# Mutating an antibody Fv against a DUF2849 domain-containing protein

Target sequence: MKLLTGNDLASGDVTWWTGAGWSRHVEDAVDVGEHGEATAREEEAARRVNGPYVIDATDTPEGPRPAHIKDRIRALGPTVRPDLTLKPADPNAGSWVI

Starting Fv, numbered sequentially along each chain: VH: QVQLQESGPGLVKPSETLSLTCTVSGFSDDIGVLHWVRQAPGKGLEWLGVILYDGNKNYNTPFTSRLTISVDTSKNQFSLKLSSVTAADTAVYYCARLFLSALSHWGQGTLVTVSS VL: EIVLTQSPDFQSVTPKEKVTITCRASQSVSNSVHWYQQKPDQSPKLLIKHTKILMSGIPSRFSGSGSGTDFTLTINSLEAEDAATYYCQQQYSKSLTFGQGTKLEIK

Folding the sequences together gives this model.
Amino acid sequence: MKLLTGNDLASGDVTWWTGAGWSRHVEDAVDVGEHGEATAREEEAARRVNGPYVIDATDTPEGPRPAHIKDRIRALGPTVRPDLTLKPADPNAGSWVI
Amino acid sequence: QVQLQESGPGLVKPSETLSLTCTVSGFSDDIGVLHWVRQAPGKGLEWLGVILYDGNKNYNTPFTSRLTISVDTSKNQFSLKLSSVTAADTAVYYCARLFLSALSHWGQGTLVTVSS
Amino acid sequence: EIVLTQSPDFQSVTPKEKVTITCRASQSVSNSVHWYQQKPDQSPKLLIKHTKILMSGIPSRFSGSGSGTDFTLTINSLEAEDAATYYCQQQYSKSLTFGQGTKLEIK
Repeated sequence: MKLLTGNDLASGDVTWWTGAGWSRHVEDAVDVGEHGEATAREEEAARRVNGPYVIDATDTPEGPRPAHIKDRIRALGPTVRPDLTLKPADPNAGSWVI
Repeated sequence: QVQLQESGPGLVKPSETLSLTCTVSGFSDDIGVLHWVRQAPGKGLEWLGVILYDGNKNYNTPFTSRLTISVDTSKNQFSLKLSSVTAADTAVYYCARLFLSALSHWGQGTLVTVSS
Repeated sequence: EIVLTQSPDFQSVTPKEKVTITCRASQSVSNSVHWYQQKPDQSPKLLIKHTKILMSGIPSRFSGSGSGTDFTLTINSLEAEDAATYYCQQQYSKSLTFGQGTKLEIK
């Protein structure tokens, strides 16, 4: 599957395309298929996202898992501060990344 | 533990405005992406629109002139207003939260009847 | 607008039988089709996301398949509790759409 990611213009937070809008949670991401680049251009032109790009991922019942570790790290947000991460109560957050 | 509860008047007169609230509980810092869906008696599901936490929204095309969806983050509440209602707007109205790439959490629904 | 057409609209079924419900999209939606179950007087319940990913807590007798424009929900050995209306839904475009529904009743 393919995901579309970028950064929120106001906060700079990592964000993910859901089909109908942007979410901070990778779990909400949709498979953009072969149209992901066109969606990225449209959303950037409309100034709804900053720096959007398409990545590869694996689809799971618990949500999409980005294929590359750099994008899995993006999905967690601040990983050096567990209290700031999007998964602060998940004891398996580290193993999910690796 | 994300829970959604629709509320509002069950009866609305024709030509008036239907107004509903969805109260979201069970999360602390991001109320997420919320959809409104309705179902006329004996009919299928009809998507109305979506609103994101930051106030960005998309409406289903037939409703763009009559529908307003909004969010009050201080109250964890989403609102729907549908103006100039007719009997065709009689339906059960649902709020639903996007999670795990799909509409995985739904409210119980509220019936709104448009009648004189 | 992406139109989803389900088949059949209605089916009367015997327990233990295999049931197949189809969903056809008017244009490609990649794998972005979800399946919902709705029992009378209840909210829709998500069964399957992204064509074939079974949600946690959903019985393994449910499965999904397809891609592009043609999608299938299968109940491999129907149980009485599976009497419900089933909807496909696409999340590929900004305007979400549902199929018209397939009602299953028990003989």

All structures and binding effects here are computed, not measured.

## VL K49→I

Framework residue VL K49 hydrogen-bonds to the backbone of target T60 and rests against P61. Can isoleucine take its place?

Result: Predicted affinity falls, and no reliable bound structure emerges. Isoleucine's side chain cannot donate that hydrogen bond, which may explain the loss.

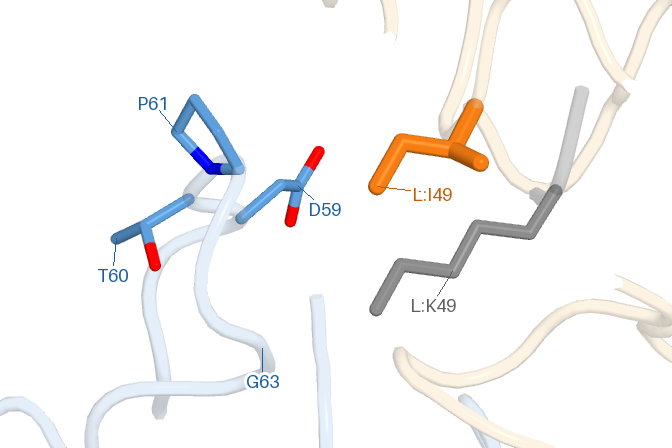
VL K49→I near target D59, T60 and P61, with the old side chain gray, the new one orange and target residues blue. Throughout, dashed lines are the polar contacts of just the one model drawn; the text goes by what most predictions agree on, which may be fewer bonds.

## VH V33→G, L52→F and S101→L

VH V33 grazes target W22 and S23, VH L52 lies against target G21 and W22, and VH S101 hydrogen-bonds to the target backbone at E27 and A29. What happens with glycine, phenylalanine and leucine, respectively?

Result: The mutant is far inferior by the score and cannot be placed with confidence. The larger side chains may crowd the interface, but no single replacement can be blamed.

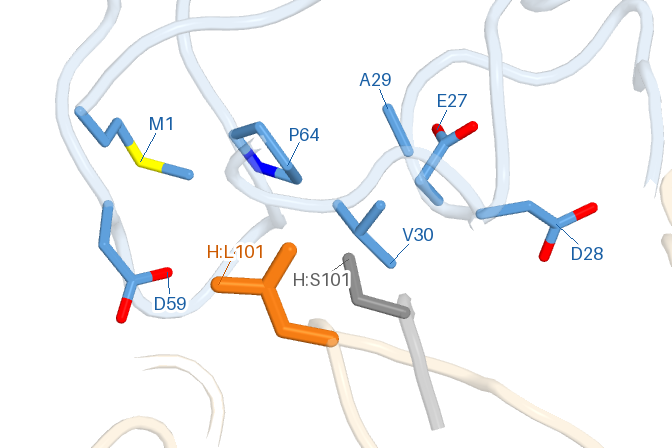
VH S101→L near target E27, D28 and A29.

## VH L98→V

In CDR-H3, VH L98 sits against target T18 and D28. How does the shorter valine compare?

Result: The replacement is predicted to diminish binding. The pose is uncertain, but valine may fall short of the surface that leucine reaches.

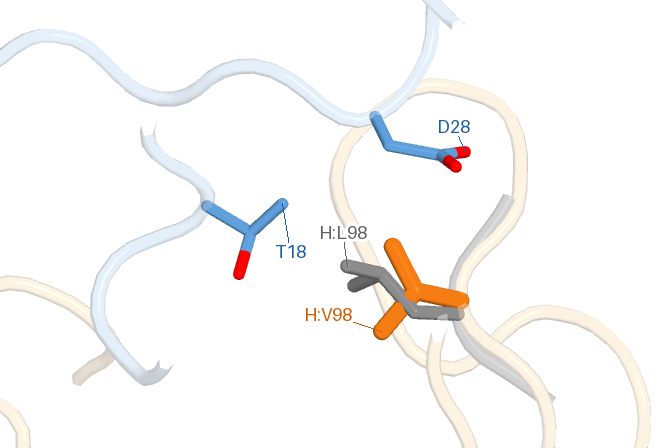
VH L98→V near target T18 and D28.

## VH R97→E

VH R97, also in CDR-H3, only brushes target H25. What does reversing its charge with glutamate do?

Result: Predicted affinity falls sharply, leaving no dependable pose. A plausible cause is repulsion from target E27 and D28, which this loop faces.

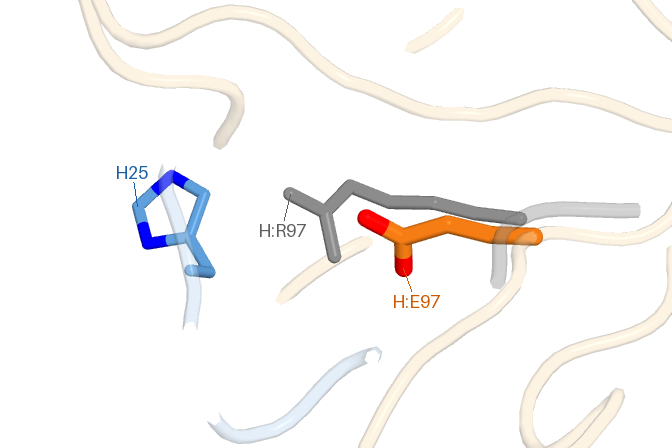
VH R97→E near target H25.

## VH V50→I with VL S30→D and H50→W

VH V50 contacts target A20, VL S30 skims target G33, and VL H50 packs against and hydrogen-bonds to target D59. How do isoleucine, aspartate and tryptophan fare there?

Result: Together they are predicted to be very harmful, and the binding mode is unresolved. Tryptophan might disrupt the bond to target D59, though its effect is not isolated.

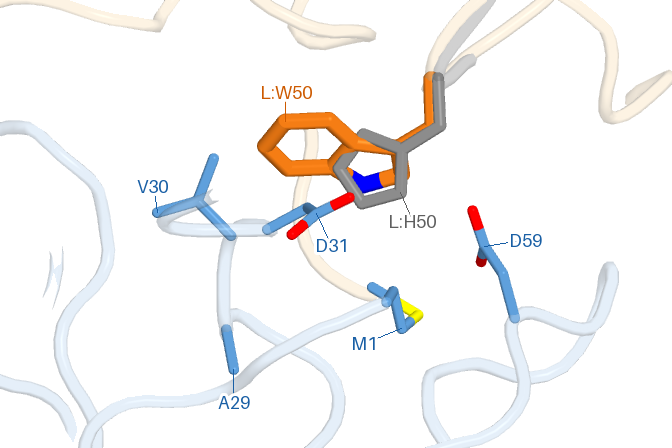
VL H50→W, laid onto the earlier design's pose, near target M1, D31 and D59.

## VH S101→N

VH S101 ties CDR-H3 to the target backbone at E27 and A29. Does asparagine, another polar residue, suit this spot?

Result: The mutant is predicted to bind more weakly. There is no trustworthy pose, but a position so near the target backbone may favor serine's small size.

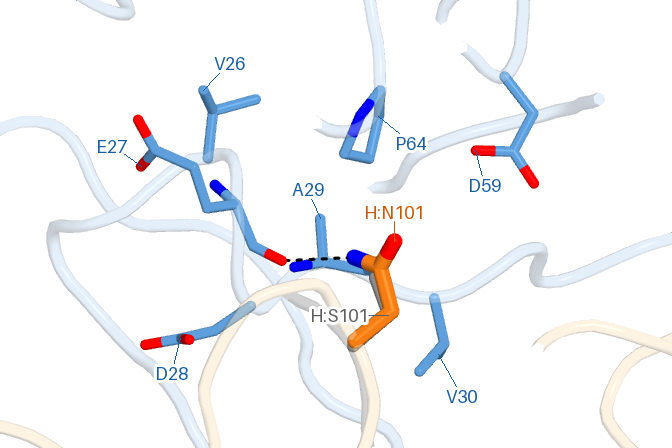
VH S101→N near target E27, D28 and A29.

## VL K94→Y

In CDR-L3, VL K94 leans on target W17 and forms salt bridges with E42 and E43, while lying near the positive R48. What does tyrosine do here?

Result: Predicted affinity rises, and this mutant becomes the baseline. VL Y94 packs against target W17 and G19 and hydrogen-bonds to T39. These contacts, with relief from repulsion by R48, probably outweigh the salt bridges. Elsewhere, VH V33 gains contact with target D28 and VH L100 with target G63, while VH L98 leaves target T18 and VH S101 loses its bond to target E27.

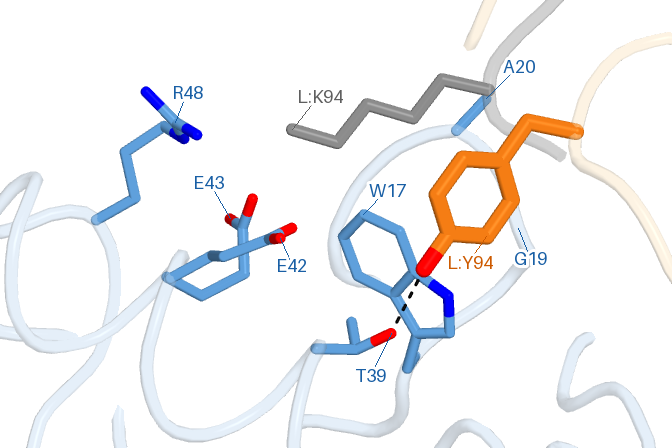
VL K94→Y near target W17, G19, T39, E42, E43 and R48.

## VH L100→Y

VH L100 in CDR-H3 shares a backbone hydrogen bond with target E27 and lies against E27, E62 and G63. What if it becomes tyrosine?

Result: The mutant is far inferior to the baseline by the score. Without a reliable pose, the cause is unclear.

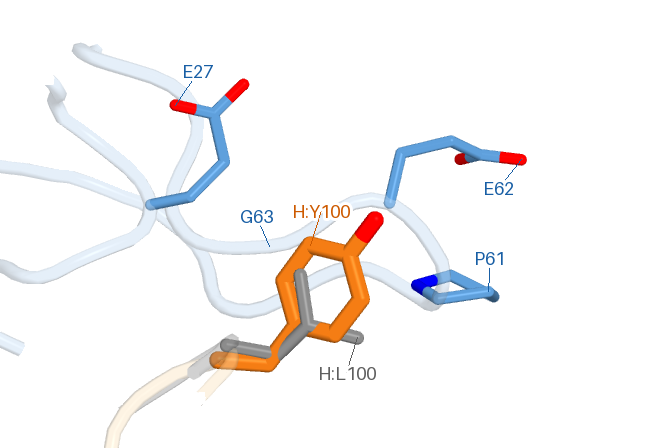
VH L100→Y near target E27, E62 and G63.

## VH I31→E

VH I31 in CDR-H1 has no lasting contact with the target. Does a glutamate there matter?

Result: The replacement is predicted to boost binding and joins the baseline. VH E31 forms a salt bridge with target R24, hydrogen-bonds to S23 and the R24 backbone, and packs against R24 and H25. Its carboxylate likely suits this polar, locally positive patch. VH R97 also gains a salt bridge with target D28, and VH D29 settles against target H25 as VH D30 loses its bond there.

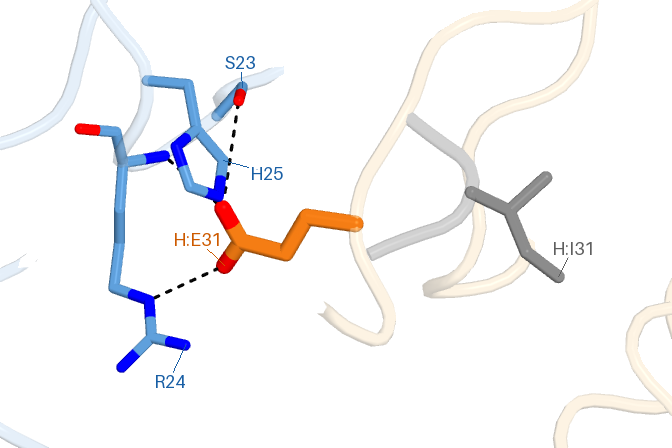
VH I31→E, with the old binder laid onto the new pose, near target S23, R24 and H25.

## VL Y94→G

VL Y94 now hydrogen-bonds to target W17 and T39 and packs against both, as well as G19. What follows from putting glycine here?

Result: Predicted affinity falls steeply, and the complex cannot be modelled confidently. Glycine has no side chain, so the loss suggests that tyrosine's own contacts matter.

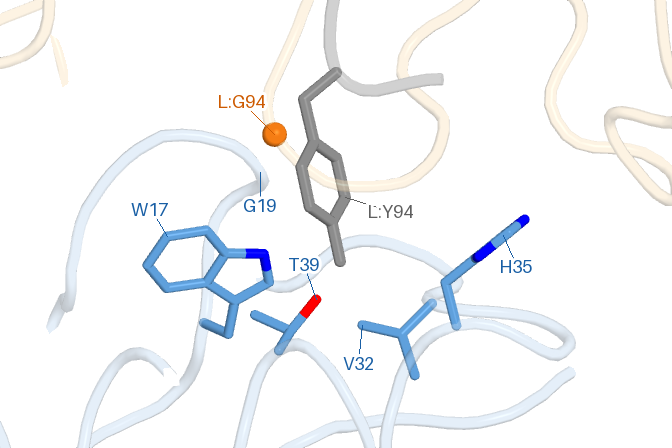
VL Y94→G near target W17, G19 and T39.

## VH L100→Y in the presence of VH E31

VH L100 still touches target E27, E62 and G63. How does tyrosine fare now that the baseline carries VH E31?

Result: It is again predicted to be very harmful. VH Y100 keeps leucine's contacts, while VH D29 loses its packing against target H25. So small a change does not readily explain the drop.

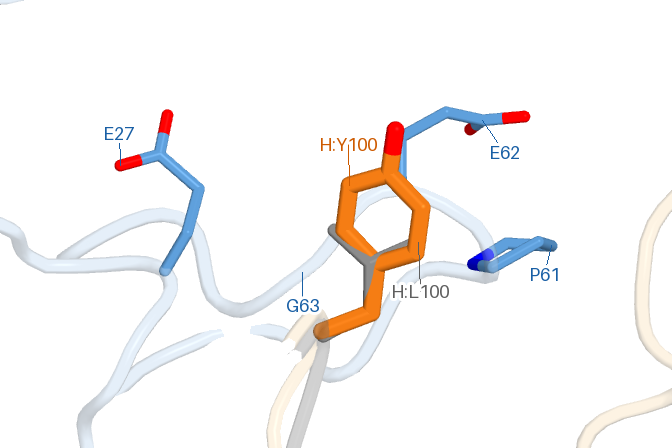
VH L100→Y near target E27, P61, E62 and G63.

## VH D29→L and S101→M with VL I53→S

VH D29 hydrogen-bonds to target H25, VH S101 bonds to the backbone of target A29, and VL I53 in CDR-L2 covers target D59 and P61. What comes of leucine, methionine and serine, respectively?

Result: This mutant is predicted to bind much more weakly. VH L29 lets go of the target, VH M101 trades its bond for packing against target M1, V30, D31 and P64, and VL S53 trades packing for a bond to target D59. VL H50 switches its bond from target D59 to D31, and VH L98 and L100 each shed a contact. The new interactions apparently do not repay the combined losses.

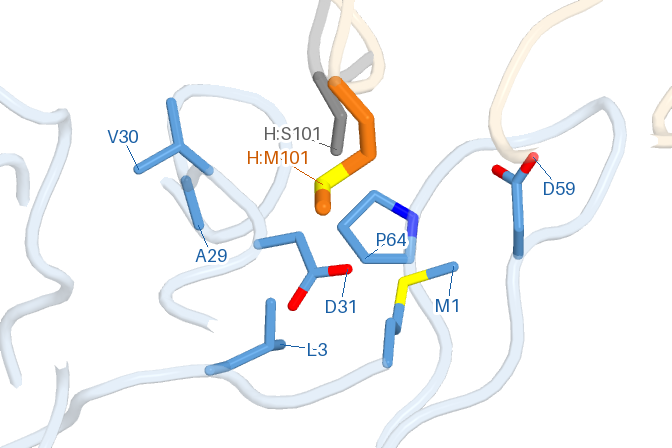
VH S101→M near target M1, V30, D31 and P64.

## VH N56→S, F99→R and L100→Y

VH N56 in CDR-H2 grazes target A20 and G21. In CDR-H3, VH F99 rests on target E27, and VH L100 on target E27, E62 and G63. How do serine, arginine and tyrosine do together?

Result: The combination is predicted to be helpful, and all three enter the baseline. Each position keeps its contacts, while VL M55 gains packing against target P61 and VL S56 a hydrogen bond to target E62. Since tyrosine alone is predicted to be harmful, its companions probably matter. VH R99 may complement the acidic surroundings, although it shows no salt bridge and is not tested alone.

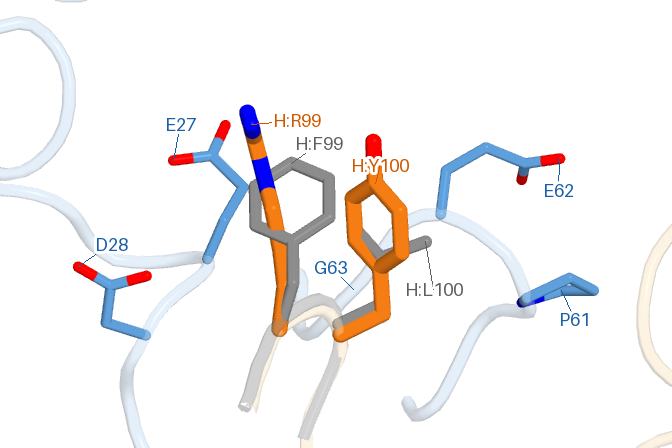
VH L100→Y and F99→R near target E27, D28, E62 and G63.

## VH Y100→R

VH Y100 lies against target G63 and two glutamates, E27 and E62. Is arginine a match for this site?

Result: Predicted affinity falls a long way. VH R100 keeps the backbone bond to target E27 but stops packing against it and forms no salt bridge. VH E31 also loses a bond to target H25. Fit seems to count for more than charge here.

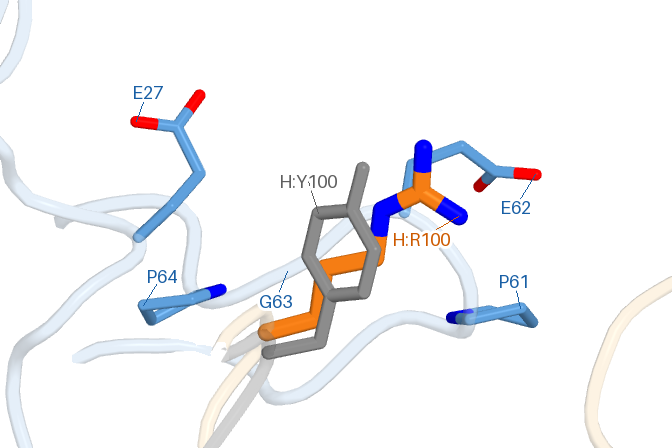
VH Y100→R near target E27, E62 and G63.

## VH R99→S and Y100→L with VL I53→D

VH R99 and Y100 both press against target E27, while VL I53 covers target D59 and P61. What is the effect of serine, leucine and aspartate, in that order?

Result: The set is predicted to diminish binding greatly. Both VH positions lose their packing against target E27, and VL M55 and S56 lose their contacts with target P61 and E62. VL D53 puts a negative charge beside target D59. Repulsion and lost packing may both contribute.

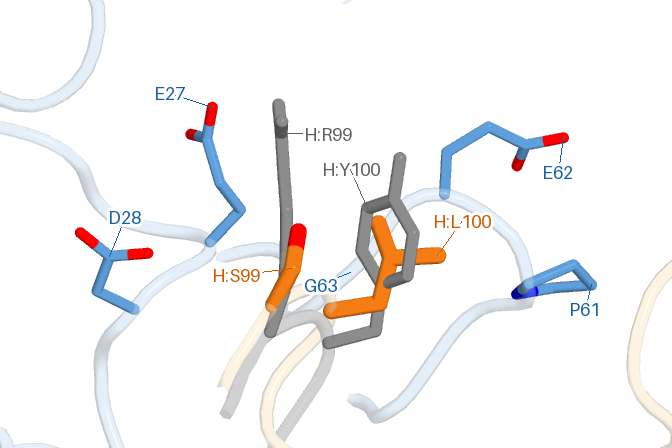
VH Y100→L and R99→S near target E27, D28 and E62.

## VH K57→H

VH K57 in CDR-H2 makes glancing contact with target A20. What does histidine change?

Result: The replacement is predicted to be harmless but brings no clear gain, so the baseline keeps lysine. Histidine touches target A20 just as lightly, suggesting a peripheral position.

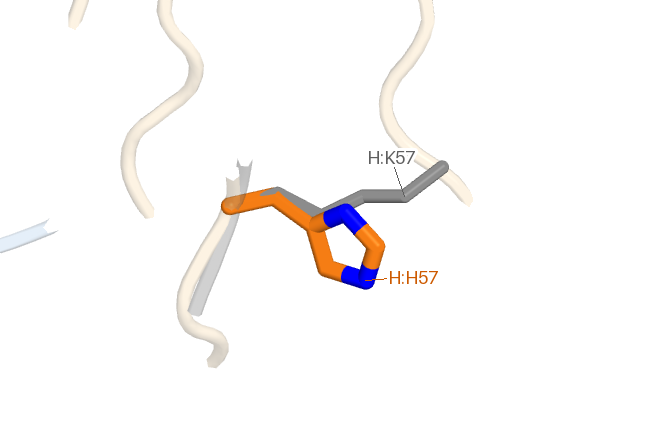
VH K57→H, with no target residue close enough to be drawn.

## VH S56→D and K57→H with VL Q91→D

VH S56 brushes target A20 and G21, VH K57 target A20, and VL Q91 in CDR-L3 target V30. How do aspartate, histidine and aspartate perform?

Result: The mutant is far inferior by the score. The aspartates make only faint contact and the histidine no steady contact, while VH L98 loses its packing against target V30. Because histidine alone appears neutral, one or both aspartates are the likelier cause, perhaps by adding negative charge near an acidic target.

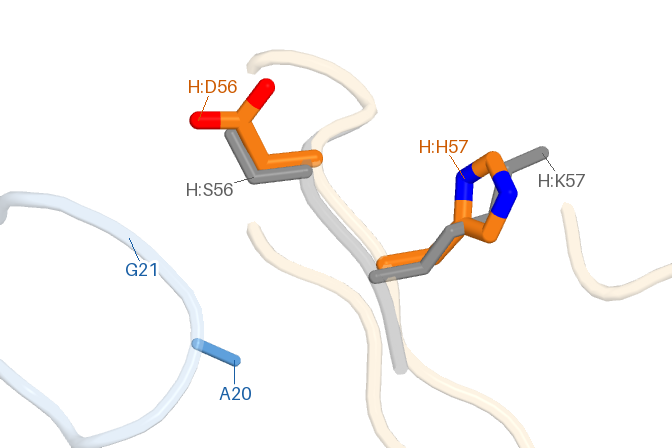
VH S56→D and K57→H near target A20 and G21.

## The resulting Fv and what the target favors

The best design carries VH I31→E, N56→S, F99→R and L100→Y with VL K94→Y. It is far superior to the start by the score, and its interface is modelled with confidence.

Final sequence: VH: QVQLQESGPGLVKPSETLSLTCTVSGFSDDEGVLHWVRQAPGKGLEWLGVILYDGSKNYNTPFTSRLTISVDTSKNQFSLKLSSVTAADTAVYYCARLRYSALSHWGQGTLVTVSS VL: EIVLTQSPDFQSVTPKEKVTITCRASQSVSNSVHWYQQKPDQSPKLLIKHTKILMSGIPSRFSGSGSGTDFTLTINSLEAEDAATYYCQQQYSYSLTFGQGTKLEIK

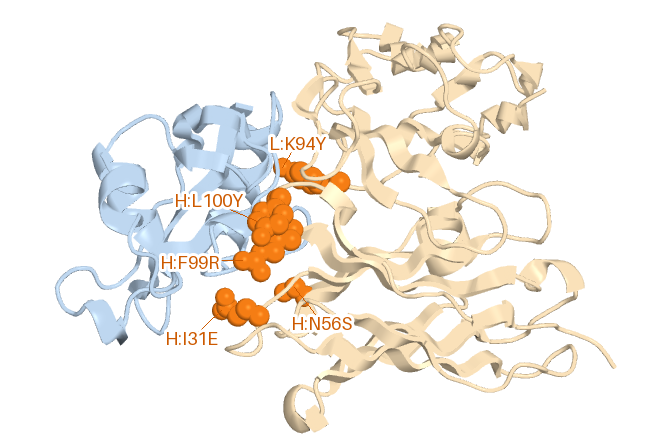
The whole final complex, with the target pale blue, the binder pale orange and side chains that differ from the start as orange spheres.

The predictions most clearly favor a tyrosine at VL 94, packing and hydrogen-bonding around target W17 and T39, and a glutamate at VH 31 facing target S23, R24 and H25. Along target E27 to V30, they favor a CDR-H3 with arginine at VH 97, leucine at VH 98 and a small serine at VH 101. Tyrosine at VH 100 is favored only in the company of VH R99 and S56. Target D59 to P61 appears best served by hydrogen-bonding side chains at VL 49 and 50 and a hydrophobic one at VL 53.

The predictions argue against trimming VH 98 or VL 94, enlarging VH 101, or placing arginine at VH 100. They also suggest avoiding new acidic residues unless a positive partner, such as target R24, is within reach.